Sequence changes in a minibinder against DNA polymerase III subunit chi

The target was DNA polymerase III subunit chi from a Deltaproteobacteria bacterium, possibly a single domain of it: MRAYDGERDTLENGKYMTNLKIRADFFEVVSIKWELALCKYIEDAVERGERIYIWAESSQLAEYLDDLLWTYNESSFIPHARWNDCDISEPVAIGTTPGNPNDAMRLVVAGRVDPEQLCTGIEDYSYLVDFVQKRDESLTMHARARWSALSKAGVSVEFNAEADG

The starting design was a helical minibinder of 91 residues: FEHIVESFAKRLEAMKAVMKNASPEYRERQFEKMLEHLAKRLRAAYAEDDDISEEELERRIREVQKNFKKEFEEFLKELGEEEEEEEEEEE

Predicted starting complex, target first:
């Protein structure tokens, strides 16, 4: 379902965001936890040779995801590092602030990143990825807020339902 | 026990592919992290196992880590030889 906003679509303020060409994909997650879906997405993207910055809501979540990338598939290796204000050479960087420490084209939102702050941190990216945990009302409401903010900022936002048969 | 060790052996093979183009410091850092996660995983799997004492579990963990260290050192030696050959061919 899409929000109606035709009256506010870049009328007098089109100059503000007219050159933003970002595609945002919100993936619905039903059968597994969103953190696992994130790890699988990261693994597939790295296998394609892509670079990713994971913007986590907090240092606690960033630490959890850092460990999860080591443990979710014991037979594989995803090169990744926590960002501590220095540039990172790894294809996957994890931080808690806006930025692009590893020259990534894909931004992955992890958790309850503030919608307004998110919109100020996306200019360096061509793609944004977000997850919607269907059975968690709080996470869903926050994801909906991020979707709305991105759409208002002129980002092309798409919802991707989980194929549950 | 053996299933976890086998999984990490596969992980090390995947890591070697990435490490070929990485700095020596990166290689050492990633290998140390792998050994730490291996130990954590084995401790979690067997910490309350009545058939193995904590002392014996730690001894077996150190033995497995030592075996991985030998394999890693062998990889680094082979990699150094390949890098020297490529430099000679370029000049």
């Amino acid at each position: 379902m899409r929000a109606y906003d035709g009256e506010r679509d870049t009328l007098e303020n089109g100059k503000y965001m007219t050159n933003l060409k970002i595609r945002a994909d919100f993936f619905e997650v039903v059968s597994i936890k969103w953190e696992l879906a994130l790890c699988k997405y990261i693994e597939d993207a790295v296998e394609r040779g892509e670079r990713i910055y994971i913007w986590a809501e907090s240092s606690q979540l960033a630490e959890y995801l850092d460990d999860l990338l080591w443990t979710y598939n014991e037979s594989s290796f995803i090169p990744h590092a926590r960002w501590n204000d220095c540039d990172i050479s790894e294809p996957v960087a994890i931080g808690t602030t806006p930025g692009n420490p590893n020259d990534a084209m894909r931004l992955v939102v992890a958790g309850r990143v503030d919608p307004e702050q998110l919109c100020t941190g996306i200019e360096d990216y061509s793609y944004l990825v977000d997850f919607v945990q269907k059975r968690d009302e709080s996470l869903t409401m926050h994801a909906r807020a991020r979707w709305s903010a991105l759409s208002k900022a002129g980002v092309s936002v798409e919802f991707n339902a989980e194929a549950d048969g | 026990f053996e299933h976890i060790v086998e999984s990490f052996a596969k992980r090390l093979e995947a890591m070697k592919a990435v490490m070929k183009n990485a700095s020596p410091e990166y290689r050492e850092r990633q290998f140390e992290k792998m050994l730490e996660h291996l130990a954590k995983r084995l401790r979690a799997a067997y910490a309350e196992d009545d058939d193995i004492s904590e002392e014996e579990l730690e001894r077996r963990i150190r033995e497995v880590q030592k075996n991985f260290k030998k394999e890693f050192e062998e990889f680094l030696k082979e990699l150094g030889e390949e890098e020297e050959e490529e430099e000679e061919e370029e000049e």

The target site comprised a helical stretch bearing Glu63, Asp66, Asp67, Trp70 and Thr71, loop residues from Asn73 to Pro79, the strand residues His80 and Ala81, and a loop from Ser89 to Pro91. Acidic side chains thus accompanied two aromatics, Trp70 and Phe77. The binder faced them with its first helix (including positions 7 to 20) and its second (including 26 to 41).

All structures and mutational effects described here were computed, not measured. Each variant was made from, and compared with, the best design so far, called the template. Mutated residues always belong to the binder.

1. Lysine 33 was changed to arginine, and glutamate 88 to serine. Lys33 had packed against target Trp70, while Glu88, in the third helix, had no steady target contact. The pair was predicted to be strongly deleterious, and no reliable binding mode emerged. Keeping the positive charge at position 33 was not enough, although either mutation could have been responsible.

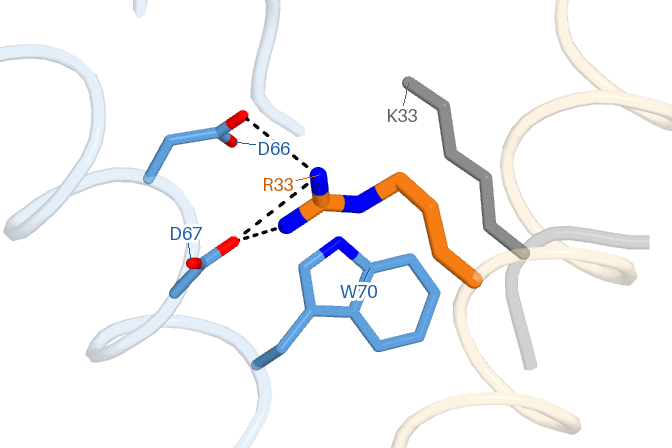
Lysine 33 to arginine near target Asp66, Asp67 and Trp70, with the old side chain gray, the new one orange and target residues blue. The close-ups each come from a single predicted structure, whose polar contacts are dashed; the description keeps to bonds found in a majority of the models.

2. This variant combined arginine 11 to histidine, methionine 15 to phenylalanine and arginine 41 to lysine. Arg11 had hydrogen-bonded to the target backbone at Trp70, Asn73, Glu74 and Ser76. Met15 had rested on target Phe77, and Arg41 had formed a salt bridge with target Glu74. The predicted effect was deleterious, with the binder's placement uncertain. Histidine's shorter reach at position 11 was a plausible, but not isolated, cause.

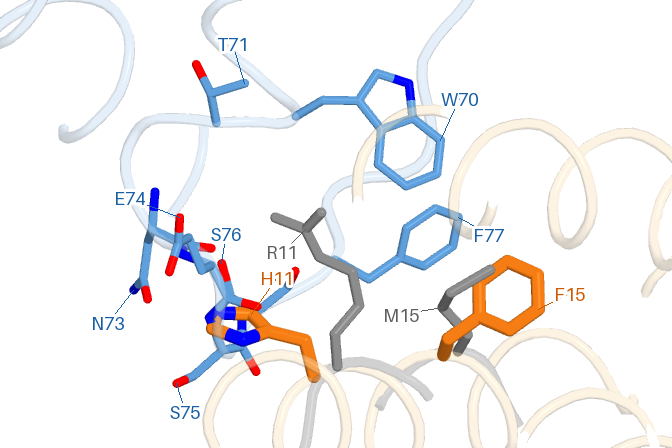
Arginine 11 to histidine and methionine 15 to phenylalanine, overlaid on the template's pose near target Trp70, Glu74 and Phe77.

3. Serine 7 was changed to alanine, phenylalanine 8 to tryptophan and methionine 15 to phenylalanine. Ser7 and Phe8 had lain against target Glu74, and Met15 against target Phe77. Together the mutations were predicted to be strongly beneficial, and the variant became the template. Ala7 and Phe15 kept their predecessors' partners, while Trp8 reached target Trp70 as well as Glu74. Binder Met19 now touched target Phe77, and binder Gln30 and Lys33 hydrogen-bonded to target Glu90 and the His80 backbone, respectively. Fuller burial of the target's aromatic rings may have helped, but no single mutation could be credited.

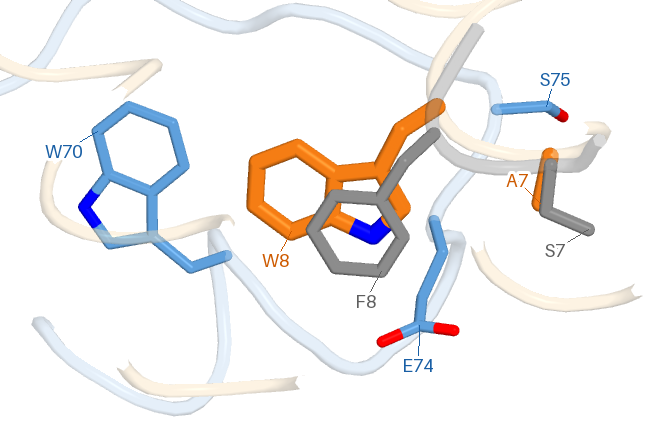
Phenylalanine 8 to tryptophan and serine 7 to alanine beside target Trp70, Glu74 and Ser75.

4. Phenylalanine 15, which packed on target Phe77, was changed to lysine. This was predicted to be highly deleterious, leaving no dependable model of the complex. Methionine and phenylalanine had both served here, so the likely problem was a charge placed in a nonpolar contact.

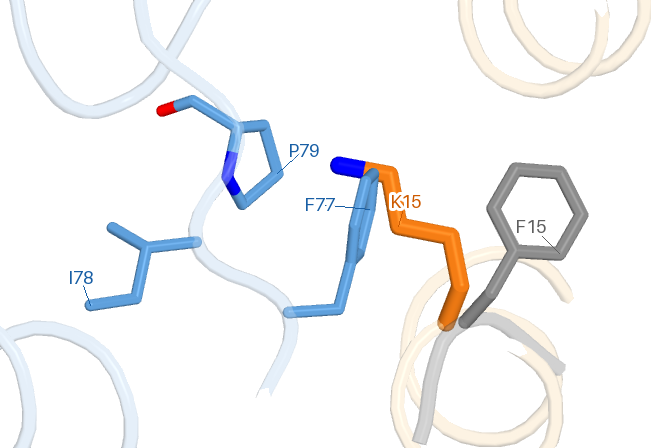
Phenylalanine 15 to lysine, overlaid on the template's pose near target Phe77, Ile78 and Pro79.

5. Arginine 11, which hydrogen-bonded to the target backbone and lay along the Glu74 to Phe77 loop, was changed to proline. A strongly deleterious effect was predicted. Pro11 merely touched target Glu74, and new contacts from binder Lys10 and Lys40 did not compensate. Proline cannot donate hydrogen bonds and probably also distorted the first helix.

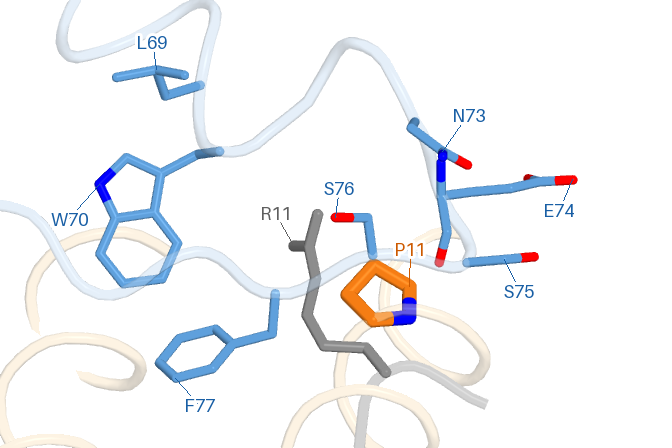
Arginine 11 to proline beside target Trp70 and Asn73 to Phe77.

6. The mutations were alanine 14 to proline, phenylalanine 15 to tyrosine and arginine 29 to valine. The original residues had, respectively, packed on target Ser76, packed on Phe77 and grazed Ser89. The combination was predicted to be severely deleterious, and the binder found no convincing position. A proline within the helix was the obvious suspect, though it was not tested alone.

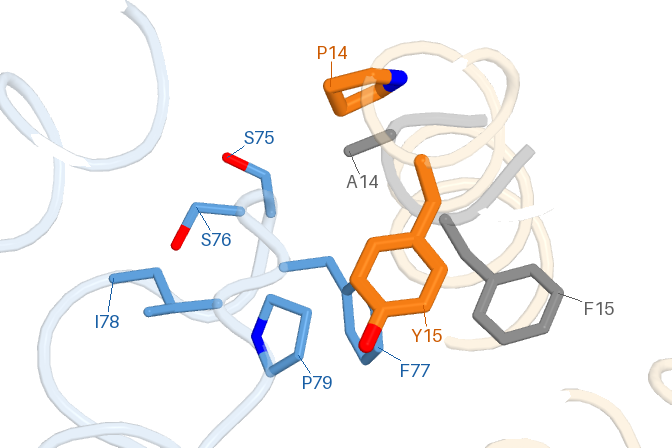
Phenylalanine 15 to tyrosine and alanine 14 to proline, overlaid on the template's pose near target Ser76 and Phe77.

7. Histidine 37, which packed against and hydrogen-bonded to target Trp70, was changed to arginine. The mutation was predicted to be beneficial and was carried forward in the template. Arg37 still lay on Trp70 and added salt bridges to target Asp66 and Asp67. Its long, positively charged side chain apparently suited an aromatic ring bordered by acids.

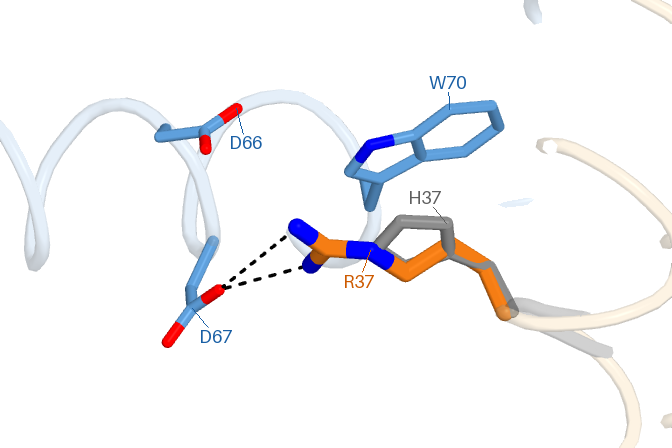
Histidine 37 to arginine with target Asp66, Asp67 and Trp70.

8. Arginine 29 was changed to aspartate. In this template it had hydrogen-bonded to target Ser89 and paired with Glu90. The charge reversal was predicted to be strongly deleterious. Asp29 made no lasting target contact, and binder Lys33, Arg37 and Lys40 lost their links to target His80, Asp66 and Asp67, respectively. Repulsion from Glu90 may have shifted the second helix.

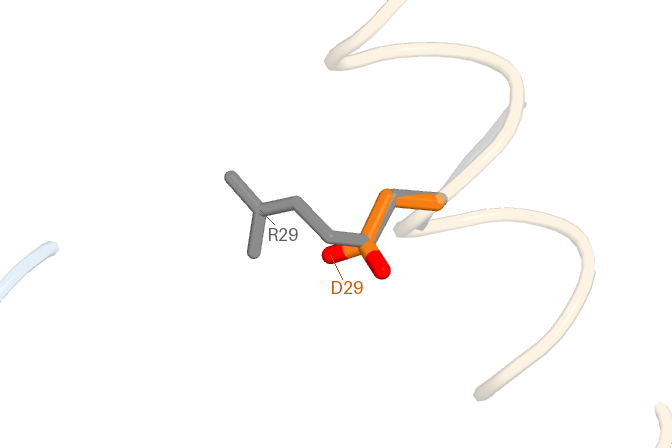
Arginine 29 to aspartate, with the template overlaid on the variant's pose and no target residue close enough to draw.

9. Methionine 34 was changed to phenylalanine, arginine 37 to glutamine and arginine 41 to histidine. Met34 and Arg37 had packed on target Trp70, Arg37 also pairing with Asp66 and Asp67, while Arg41 had paired with target Glu74. The set was predicted to be neutral and was not retained. Phe34 and Gln37 stayed on Trp70, Gln37 hydrogen-bonded to Asp67, and His41 packed on target Thr71. Binder Lys10 took over the salt bridge to Glu74, so gains and losses may have cancelled.

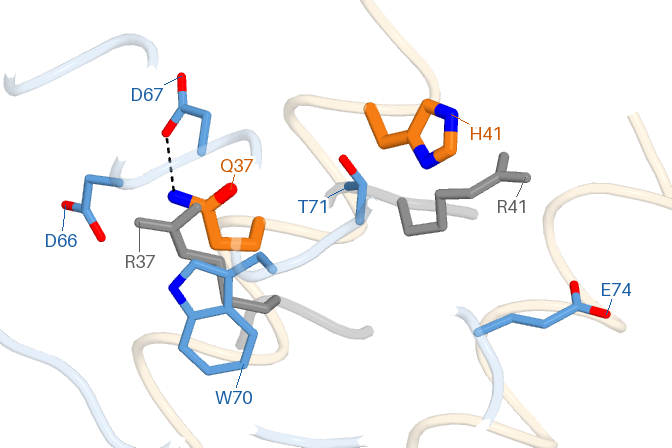
Arginine 37 to glutamine and arginine 41 to histidine near target Asp67, Trp70, Thr71 and Glu74.

10. This variant carried arginine 11 to asparagine, glutamine 30 to phenylalanine and lysine 33 to alanine. Arg11 had gripped the target backbone, Gln30 and Lys33 had engaged target Glu90, and Lys33 had also bonded to the target backbone at His80. The prediction was strongly deleterious, without a credible binding mode. Removing polar anchors from both helices at once probably explained it.

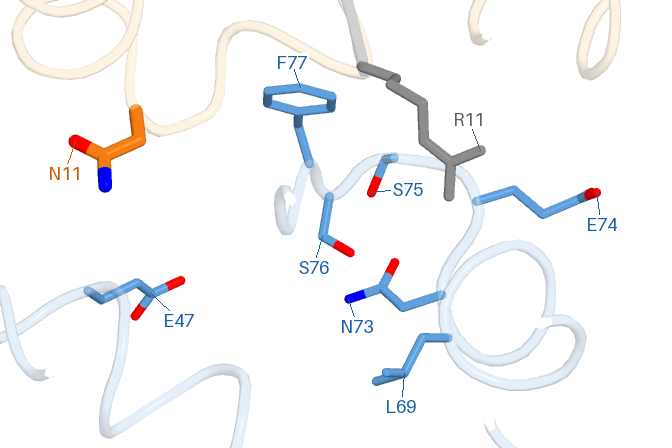
Arginine 11 to asparagine, overlaid on the template's pose near target Asn73 to Phe77.

11. Lysine 33, the partner of target Glu90 and the His80 backbone, was changed to tyrosine. On its own, this mutation was predicted to be highly deleterious. Tyr33 packed on target Trp70 but made neither polar interaction, suggesting that aromatic packing could not replace the lysine's charged tip.

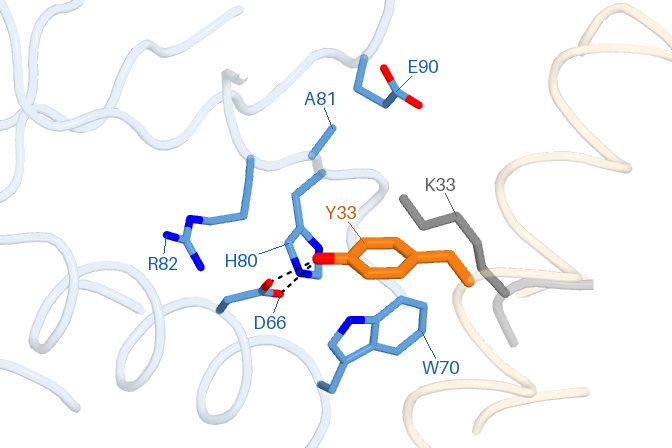
Lysine 33 to tyrosine among target Trp70, His80 and Glu90.

12. Lysine 33 was changed to isoleucine, and arginine 41 to glutamine. Lys33 had linked target His80 and Glu90, and Arg41 had paired with target Glu74. The two were predicted to be deleterious. Ile33 only packed on target Trp70, and Gln41 brushed target Thr71. The lost lysine contacts again offered a likely reason, although the milder penalty than with tyrosine remained unexplained.

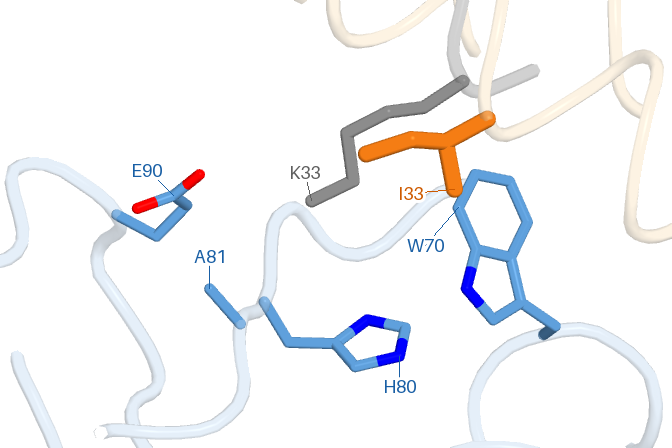
Lysine 33 to isoleucine near target Trp70, His80 and Glu90.

13. The changes were tryptophan 8 to asparagine, arginine 11 to leucine and alanine 14 to phenylalanine. Trp8 had contacted target Trp70 and Glu74, Arg11 had bonded to the target backbone, and Ala14 had skimmed target Ser75 and Phe77. A severely deleterious effect was predicted, and the complex could not be modelled with confidence. Lost packing, lost hydrogen bonds and crowding at position 14 could each have contributed.

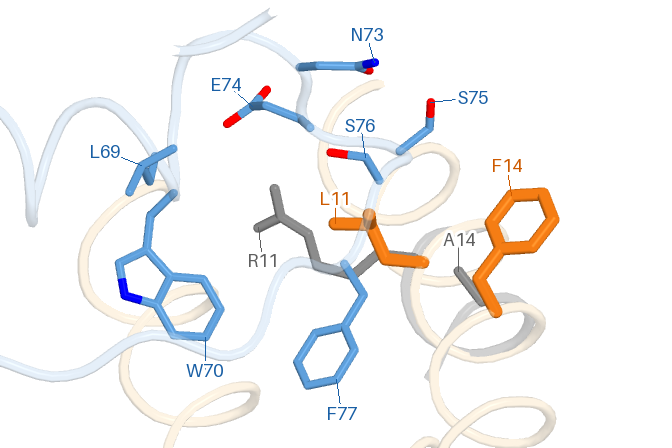
Arginine 11 to leucine and alanine 14 to phenylalanine, overlaid on the template's pose near target Trp70 and Asn73 to Phe77.

14. Tryptophan 8 was changed to lysine, phenylalanine 15 to methionine and arginine 37 to methionine. Trp8 and Arg37 had both lain on target Trp70, Arg37 also pairing with Asp66 and Asp67, and Phe15 had covered target Phe77. These mutations were predicted to be strongly deleterious, with no trustworthy pose. Since the starting design had docked with Met15, the other two changes seemed the likelier causes.

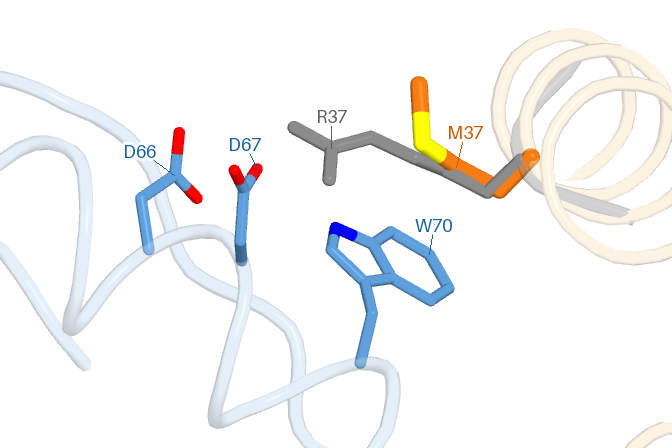
Arginine 37 to methionine, overlaid on the template's pose near target Asp66, Asp67 and Trp70.

15. This variant joined lysine 10 to isoleucine, alanine 14 to proline and phenylalanine 15 to glutamine. Lys10 had packed on target Ser75, Ala14 had lightly touched the same loop, and Phe15 had packed on Phe77. The predicted outcome was highly deleterious, and the binder's position was unresolved. Either a kinked helix or a polar group against Phe77 might have sufficed.

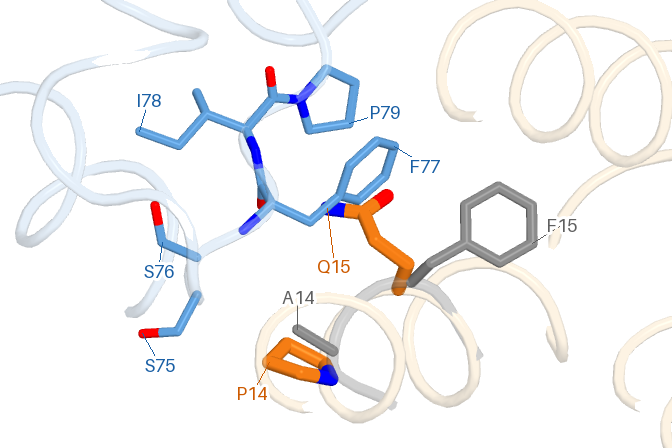
Phenylalanine 15 to glutamine and alanine 14 to proline, overlaid on the template's pose near target Ser75 to Pro79.

16. Alanine 7 was changed to leucine, phenylalanine 15 to valine and lysine 33 to arginine. Ala7 had touched target Glu74, Phe15 target Phe77, and Lys33 target His80 and Glu90. The variant was predicted to be strongly deleterious and gave no reliable complex. Valine may have been too short to cover Phe77. Arg33 had also featured in variant 1, but neither case isolated it.

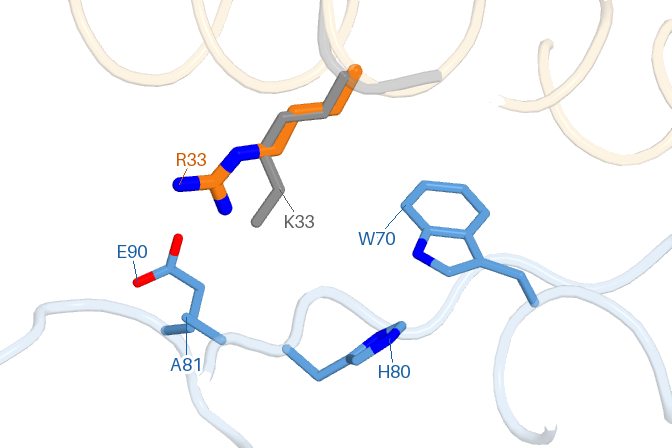
Lysine 33 to arginine, overlaid on the template's pose near target Trp70, His80 and Glu90.

17. Lysine 20 was changed to alanine, and arginine 41 to histidine. Lys20 had no steady target contact, whereas Arg41 had formed a salt bridge with target Glu74. The pair was predicted to be beneficial and entered the template. Ala20 stayed clear of the target, and His41 only grazed target Thr71. As in variant 9, binder Lys10 took over Glu74 from Arg41 and Trp8, and binder Arg11 bonded to the target backbone at Thr71. This time Arg37 was preserved, which may have let the rearrangement pay off, though a contribution from Ala20 could not be excluded.

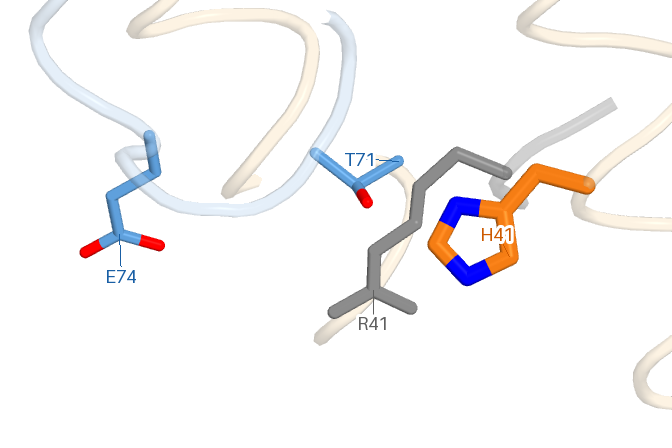
Arginine 41 to histidine near target Thr71 and Glu74.

18. Tyrosine 26, which packed on target Glu90, was changed to lysine. Despite the complementary charge, the mutation was predicted to be strongly deleterious. Lys26 made only glancing contact with target Ser89, Glu90 and Pro91, and binder Lys33 lost its bond to the target His80 backbone. The ring had probably provided support that a flexible chain could not.

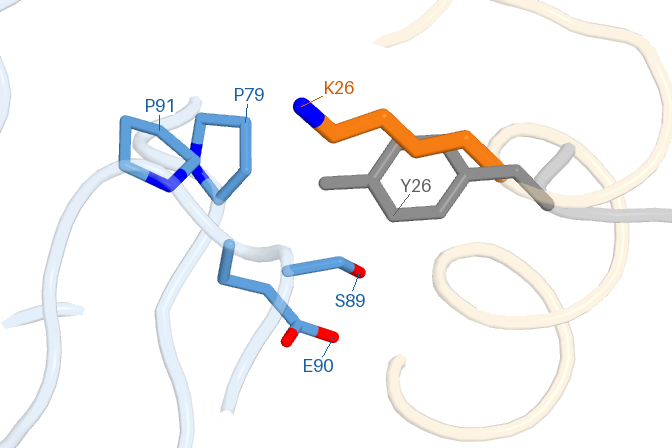
Tyrosine 26 to lysine near target Pro79, Ser89, Glu90 and Pro91.

The best design overall was variant 17: FEHIVEAWAKRLEAFKAVMANASPEYRERQFEKMLERLAKHLRAAYAEDDDISEEELERRIREVQKNFKKEFEEFLKELGEEEEEEEEEEE

It carried Ala7, Trp8, Phe15, Ala20, Arg37 and His41, and was predicted to be a large improvement on the start, with a confidently modelled interface.

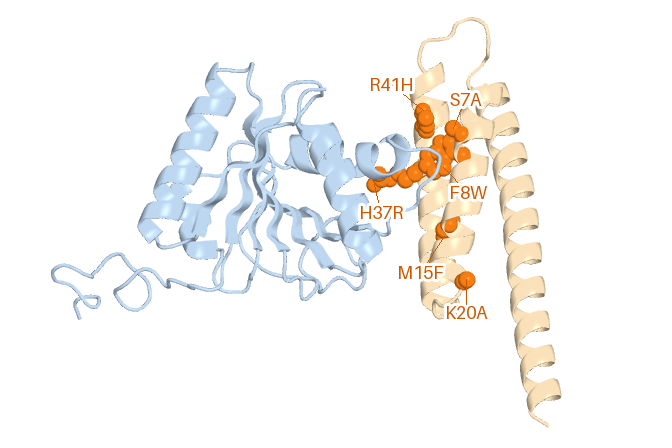
The final complex, with the target pale blue, the binder pale orange and side chains that differ from the start as orange spheres.

The predictions favored a binder that covered the target's aromatic rings and met the surrounding acids with long basic side chains. Binder Trp8, Met34 and Arg37 lay on target Trp70, while binder Phe15, Val18 and Met19 covered target Phe77. Binder Arg11 held the target backbone around Trp70 to Glu74, and every variant replacing it fared worse. Among the charged contacts, binder Lys10 paired with target Glu74, Arg37 with Asp66 and Asp67, and Lys40 with Glu63 and Asp67. Target Glu90 was best served by binder Arg29 and Lys33, alongside Gln30 and the ring of Tyr26. Position 41 did not need a salt bridge of its own.

The predictions disfavored proline in the first helix, lysine at positions 15 and 26, an acid at 29, and trading Lys33 for a side chain that only packed. Positive charge appeared useful where it reached a target acid or backbone oxygen, but not where it displaced aromatic packing.